Researcher: The target is 6-carboxy-5,6,7,8-tetrahydropterin synthase from Streptococcus: MFLAPKEIKEPAGESLAYCSRRVMVSKEFTFDSAHHLFNYDGKCKAVHGHTYRLKIAVSGWFDERGISVDFGDIKQIYKEHLEPHLDHRYLNESFPYMNTTAENMVYWIFEQVAKHLPKEREIRVEYVHLCETPSSYAEFRRECLLDD

The starting design is a 63-residue minibinder: MTLAEKVSKILDLIDDFFEAYNASKEQRISFMSAFSELMEKYQDSPDLYEYVVELIKEFLKSN

Co-folded model of the target and the binder:
Amino acid sequence: MFLAPKEIKEPAGESLAYCSRRVMVSKEFTFDSAHHLFNYDGKCKAVHGHTYRLKIAVSGWFDERGISVDFGDIKQIYKEHLEPHLDHRYLNESFPYMNTTAENMVYWIFEQVAKHLPKEREIRVEYVHLCETPSSYAEFRRECLLDD
Amino acid sequence: MTLAEKVSKILDLIDDFFEAYNASKEQRISFMSAFSELMEKYQDSPDLYEYVVELIKEFLKSN
Repeated sequence: MFLAPKEIKEPAGESLAYCSRRVMVSKEFTFDSAHHLFNYDGKCKAVHGHTYRLKIAVSGWFDERGISVDFGDIKQIYKEHLEPHLDHRYLNESFPYMNTTAENMVYWIFEQVAKHLPKEREIRVEYVHLCETPSSYAEFRRECLLDD
Repeated sequence: MTLAEKVSKILDLIDDFFEAYNASKEQRISFMSAFSELMEKYQDSPDLYEYVVELIKEFLKSN
């Protein structure tokens, strides 16, 4: 073990910059929802529930403090714009206009995060990863936007 | 009471349960899987809510 955090000396400068590279950070969330799939093929007609695991990955250039994206900003977006529609919700009521497949949900989440992220320092969503079960997930990556 | 209204009421009950129990992620996954099996069998039953209450009670005993 090289250095404990409490032994780190505070820099003397007014601006604290460390990395000149674009860095990706991520935050994970868990929510519980119920839904049914309609007009699909008859197999998922019953209401069923999942504990979803959600990972939101964002990147940006560093500010003068050495922070690319504040984890608190990601959390605030989740709590204000995602959680009210997702956690302990019947998704068919939250999204009456779409079948709530993992694919549709992960894209909707990507769009919401992209819409509400700070716009400075080229901050952007890199991907959203949504596990519907421990072994099954959908992912939407920023690169997929280049296909239009 | 519509299915949507029943499901929403049940989700409120499950939320209260998970909070009171301080359920772990693994416990929530396990419970939601059991809930899905219950719904497959009983979602049209007039006793659906009682079946969910009994599922919660059984979960509390085994965990």

Where does it sit?

Modeller: Binder helix 1 lies against target A34, V47, H88 to Y90, and E93, and reaches D32. Helix 2 and the following loop cover target T30, D32, A46 to T51, and P134. All structures and changes in binding here are computed, not measured.

Researcher: Call the best design so far the parent. How would you classify the effect of D15S/I29E on binding?

Modeller: Predicted binding increases. On helix 1, S15 adds a hydrogen bond to target H88, which aspartate only rested against. On helix 2, E29 gives up isoleucine's contact with target P134 but gains a salt bridge to R53 and a backbone hydrogen bond with T51. Either edit could be responsible. This variant becomes the parent.

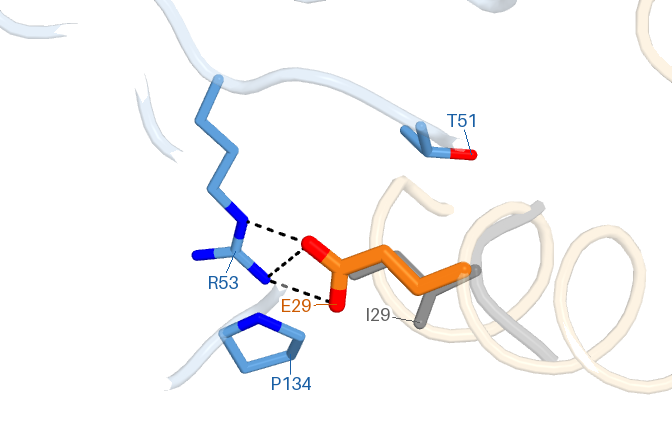
I29E near target T51, R53 and P134, with the old side chain gray, the new one orange and target residues blue. The close-ups each come from a single predicted structure, whose polar contacts are dashed; the text counts only contacts that most of the models share.

Researcher: If I introduce L3K/R28K, does binding go down?

Modeller: Yes, it is predicted to drop sharply. L3 on helix 1 lies against target V47, which lysine only grazes. K28 on helix 2 keeps the salt bridge to target D32 but loses arginine's hydrogen bonds to T30 and the T51 backbone. This pair alone cannot apportion the damage.

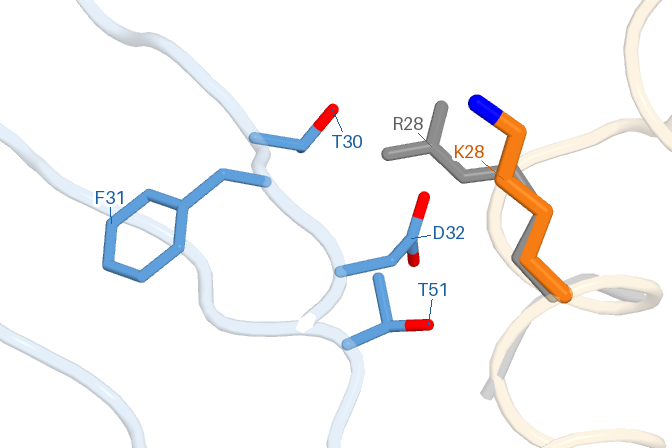
R28K with target T30, F31, D32 and T51.

Researcher: Does S15F make this a weaker binder?

Modeller: Yes, weaker in the prediction. The ring touches target D32 and H88, but serine's hydrogen bond to H88 disappears, as does binder L11's contact with that histidine. In this parent, the added packing apparently fails to compensate.

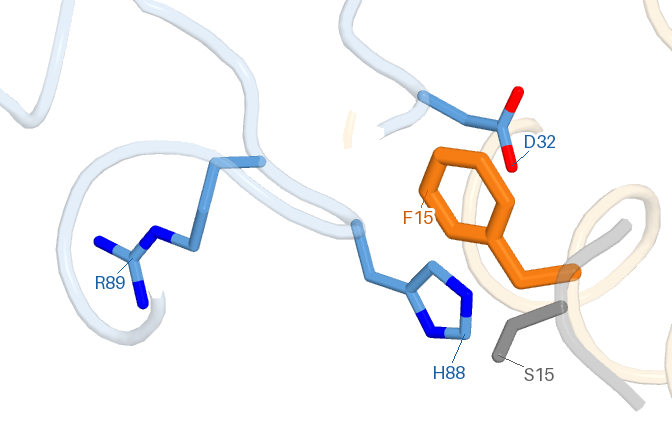
S15F with target D32, H88 and R89.

Researcher: Does F35W retain, exceed or fall short of the parent's binding?

Modeller: It is predicted to fall short. On helix 2, tryptophan keeps the contact with target G49 and reaches A34, but binder E29 loses its backbone hydrogen bond with target T51. The bulkier ring may nudge the helix.

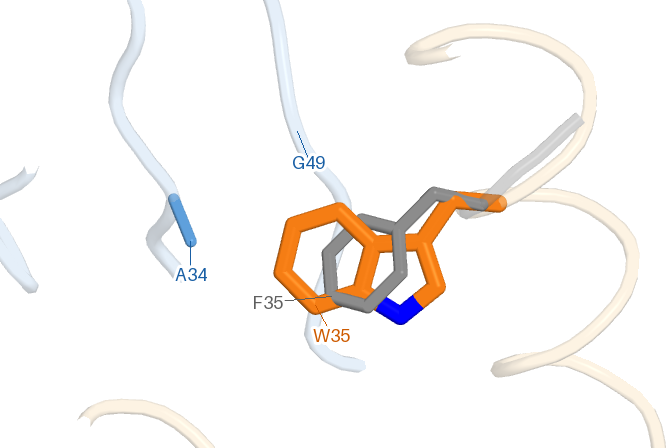
F35W with target A34 and G49.

Researcher: Does E29D cost us anything?

Modeller: Yes, a great deal of predicted binding. Aspartate keeps the backbone hydrogen bond with target T51 and touches P134, but loses the T51 packing and the R53 salt bridge. The charge is the same, so the shorter reach is the likely problem.

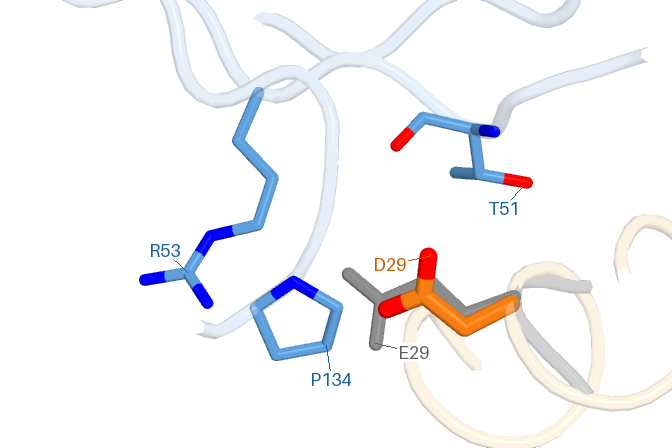
E29D with target T51, R53 and P134.

Researcher: Does F18K reduce affinity?

Modeller: Yes, computed affinity falls steeply. On helix 1, a ring lying against target D32 gives way to a salt bridge, and binder S15 loses its hydrogen bond to target H88. An exposed charge pair, competing with water, is probably a poor substitute for aromatic packing.

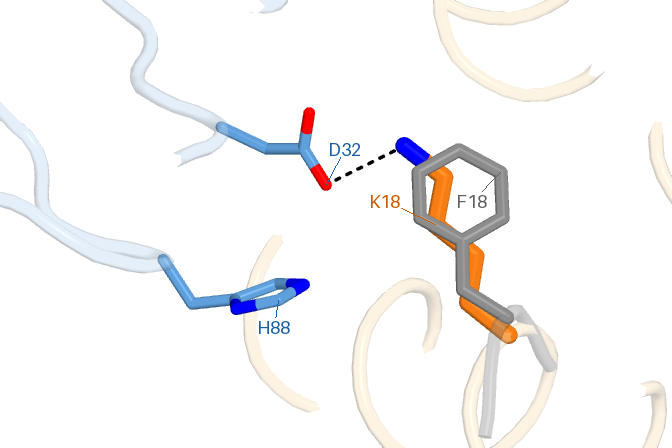
F18K with target D32 and H88.

Researcher: How would you classify Y21K?

Modeller: Predicted binding is essentially unchanged. Neither side chain at this helix 1 position makes lasting contact with the target, which probably explains the tolerance. The parent keeps Y21.

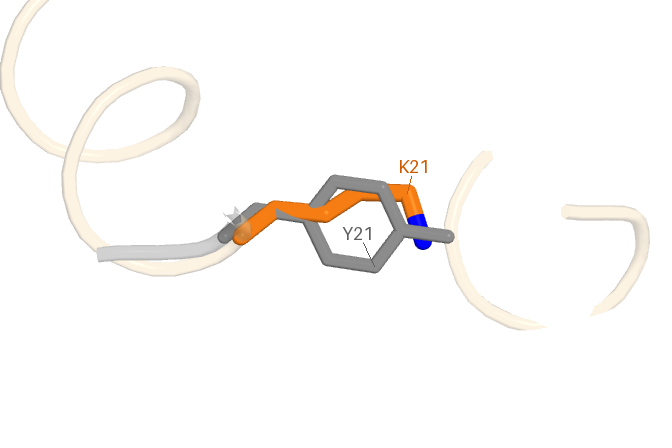
Y21K, with no target residue near enough to draw.

Researcher: If I introduce R28E, does binding go down?

Modeller: Yes, the predicted drop is large. Glutamate puts a negative charge beside target D32, turning a salt bridge into likely repulsion. The hydrogen bonds to target T30 and T51 go too.

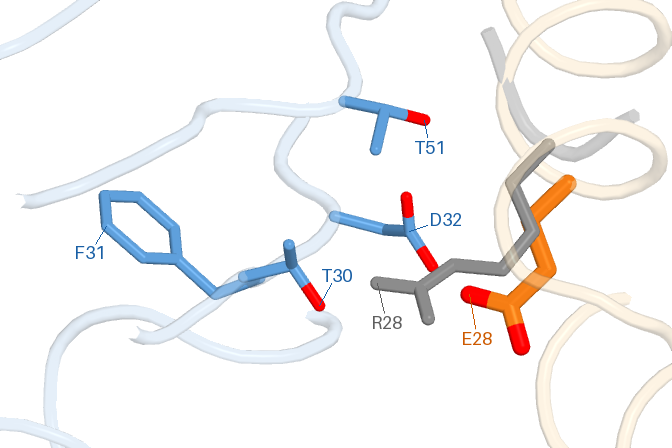
R28E with target T30, F31, D32 and T51.

Researcher: Does R28K alone make a weaker binder?

Modeller: Yes, it is modelled as weaker. Lysine still pairs with target D32 but loses the hydrogen bonds to T30 and T51, suggesting that arginine's branched tip matters beyond its charge. The loss is smaller than with L3K/R28K, so L3K probably did harm too.

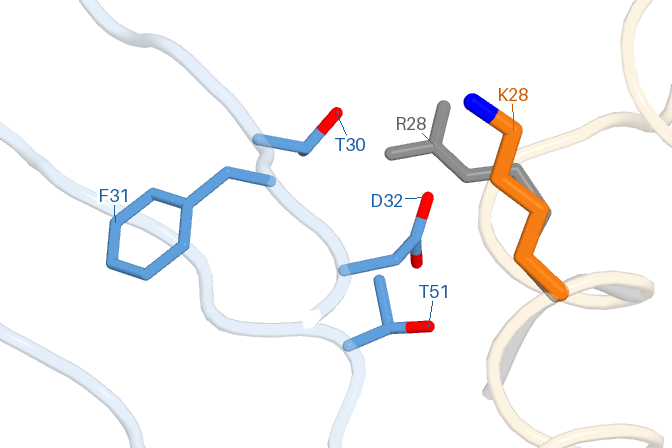
R28K with target T30, F31, D32 and T51.

Researcher: Does E29Y retain, exceed or fall short of the parent's binding?

Modeller: The prediction falls short. Tyrosine touches target P134 and keeps the T51 backbone hydrogen bond, but gives up the R53 salt bridge and T51 packing, as aspartate does. Binder R28 also loses its hydrogen bond to target T30.

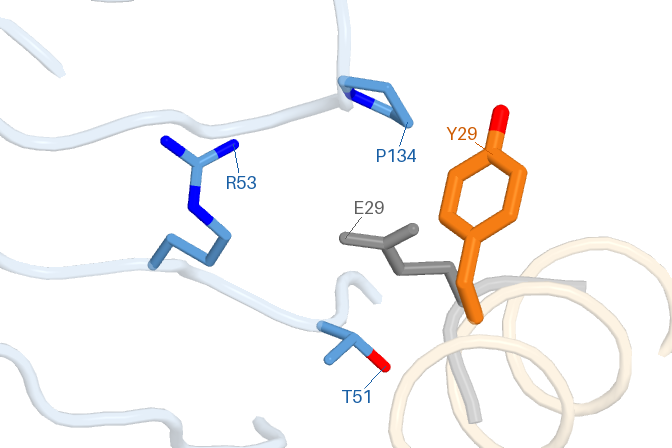
E29Y with target T51, R53 and P134.

Researcher: Does S15F/E19D/K25Y cost us anything?

Modeller: No, it gains predicted binding. On helix 2, K25 holds a positive charge near target R53; tyrosine removes it and lies across T30, T51 and R53. On helix 1, F15 meets target D32 and H88, while D19 only brushes H88. Since S15F alone was unfavorable, K25Y is a plausible source of the gain, but it isn't isolated. All three edits enter the parent.

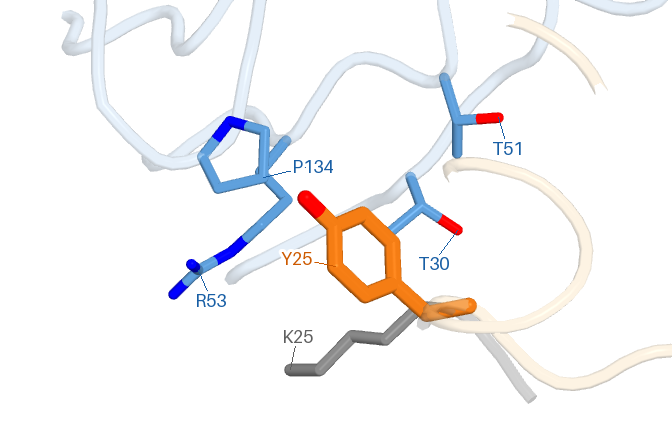
K25Y with target T30, T51, R53 and P134.

Researcher: Does F15R/M32F reduce affinity?

Modeller: No, predicted affinity stays about level. R15 trades contact with target D32 for a hydrogen bond to the D87 backbone, still touching H88. On helix 2, binder F32 keeps methionine's contacts with target G49 and H50 and adds D32. The edits may be neutral or may cancel; neither is kept.

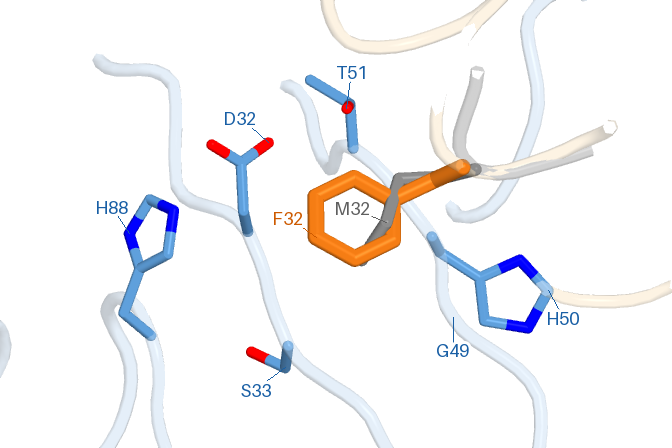
M32F with target D32, S33, G49, H50, T51 and H88.

Researcher: How would you classify Y25W?

Modeller: Predicted binding decreases greatly. Tryptophan still touches target T30, T51 and R53, and adds P134, so the contacts don't explain the loss.

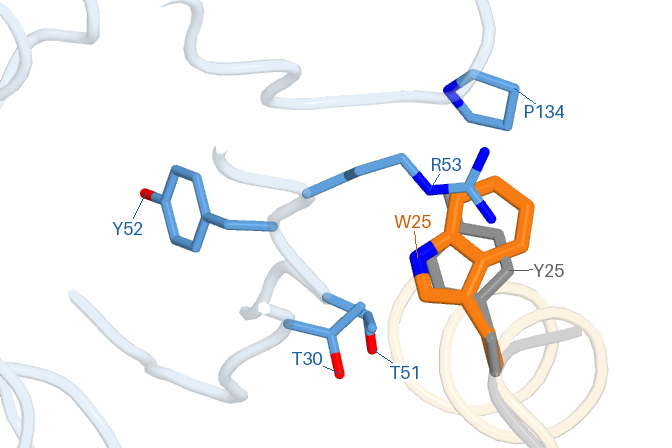
Y25W with target T30, T51, Y52, R53 and P134.

Researcher: If I introduce E40L, does binding go down?

Modeller: No, it is expected to hold about steady. E40 on helix 2 only skims target A46, and leucine rests on target K43 instead. The position seems peripheral, and the parent keeps glutamate.

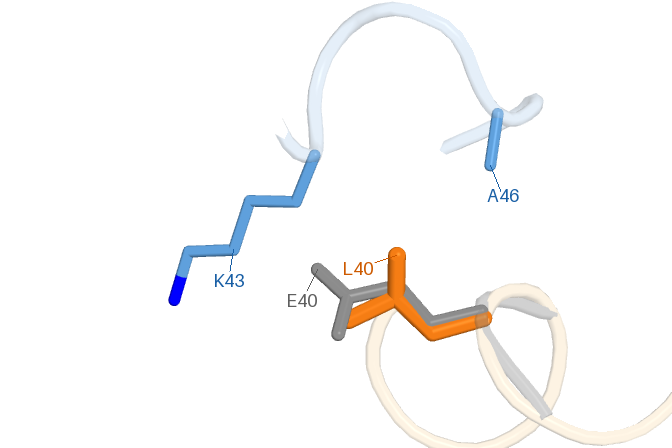
E40L with target K43 and A46.

Researcher: Does S8K make a weaker binder?

Modeller: No, a stronger one by prediction. S8 on helix 1 hydrogen-bonded to target E93 at the start, but has no stable contact in this parent. Lysine has the length to lie against E93 and the charge for a salt bridge, which likely accounts for the gain. K8 joins the parent.

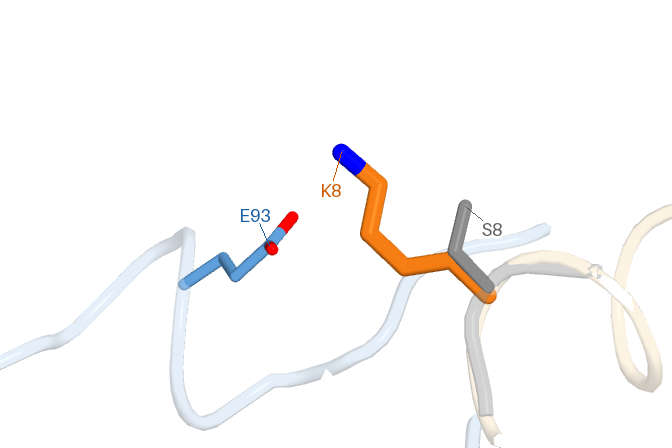
S8K with target E93.

Researcher: Does F15T/F35Y retain, exceed or fall short of the parent's binding?

Modeller: It falls short in the model. T15 keeps contact with target H88 but not D32, while Y35 sits on target G49 as phenylalanine does. Binder L11 shifts off target Y90, and binder E29 loses its hold on target T51. Either edit could cause these shifts.

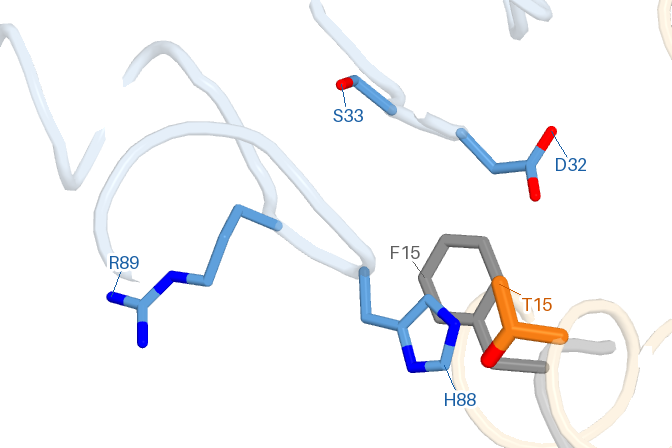
F15T with target D32, S33, H88 and R89.

Researcher: Does Y25H/F35W/S36E cost us anything?

Modeller: Yes, much predicted binding is lost. H25 misses target T30, and W35 moves from target G49 to A34 and V47. On helix 2, E36 still touches target H48 but loses serine's hydrogen bond to the G49 backbone. Binder R28's hydrogen bond to target T30 also goes. F35W was unfavorable alone, but the blame here can't be divided.

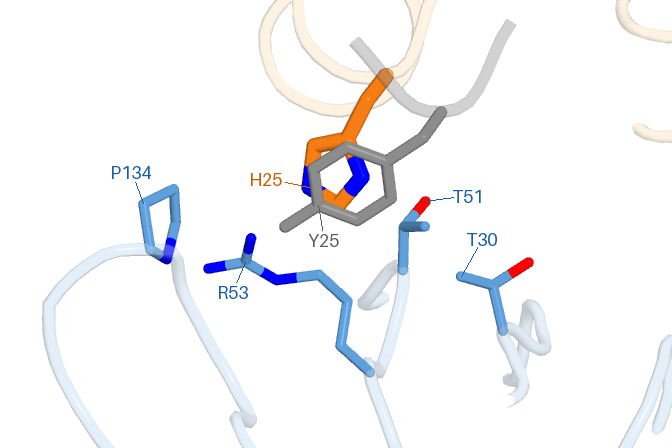
Y25H with target T30, T51, R53 and P134.

Researcher: Does F15K/A20E reduce affinity?

Modeller: No, computed affinity is much the same. K15 touches target H88 but not D32, while binder L11 and I14 settle against H88, perhaps compensating. Position 20 on helix 1 stays clear of the target either way. The parent stands.

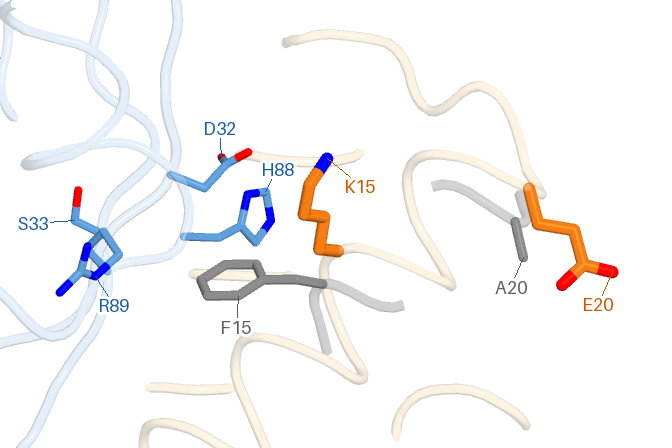
F15K and A20E with target D32, S33, H88 and R89.

Researcher: How would you classify L11E/F35Y?

Modeller: Predicted binding decreases sharply. L11 on helix 1 nestles against target A34 and Y90; glutamate loses Y90 and brings a charge to a largely nonpolar patch. Y35 makes only glancing contact with target V47 and G49. Both changes could contribute.

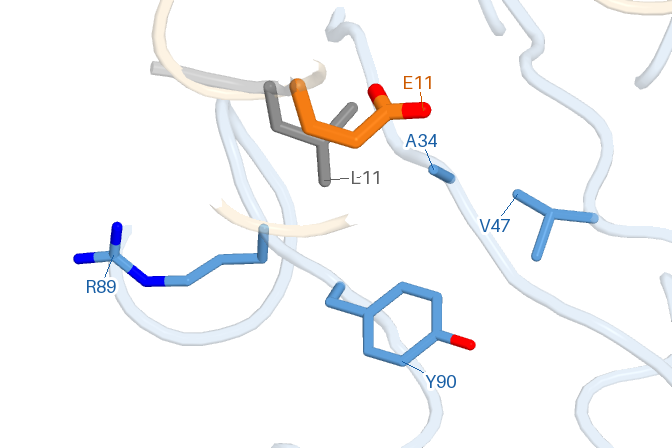
L11E with target A34, V47, R89 and Y90.

Researcher: Which design comes out best?

Modeller: The one carrying S8K/D15F/E19D/K25Y/I29E, with a confidently modelled interface and far better predicted binding than the start: MTLAEKVKKILDLIFDFFDAYNASYEQRESFMSAFSELMEKYQDSPDLYEYVVELIKEFLKSN

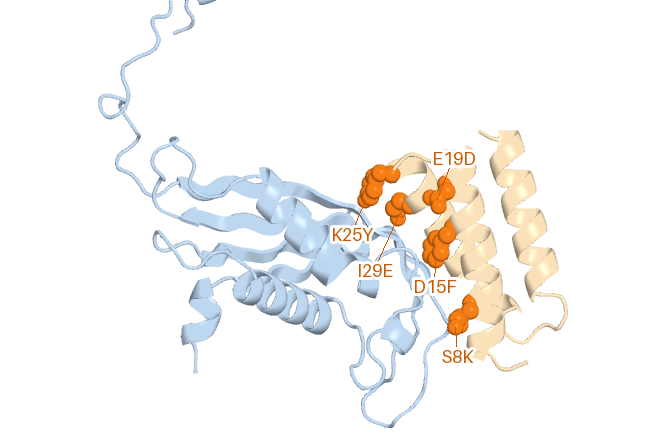
The final complex, with the target pale blue, the binder pale orange and side chains that differ from the start as orange spheres.

Researcher: What does this target want from a binder?

Modeller: On helix 2, the predictions favor R28, bridging target D32 and hydrogen-bonding to T30 and T51, with Y25 lying across target T30, T51 and R53. They prefer glutamate at 29, against target T51, although its R53 salt bridge is not a steady feature of the final model. F35 and S36 meet target G49.

On helix 1, they favor K8 opposite target E93, aromatic F18 against target D32, and nonpolar L3 and L11 on the patch formed by target A34, V47 and Y90, though the evidence for those leucines comes from paired edits. Binder positions 15, 20, 21 and 40 look more forgiving.

The predictions argue against lysine or glutamate at 28, aspartate or tyrosine at 29, tryptophan at 25 or 35, and trading the packing at 3, 11 or 18 for a charge.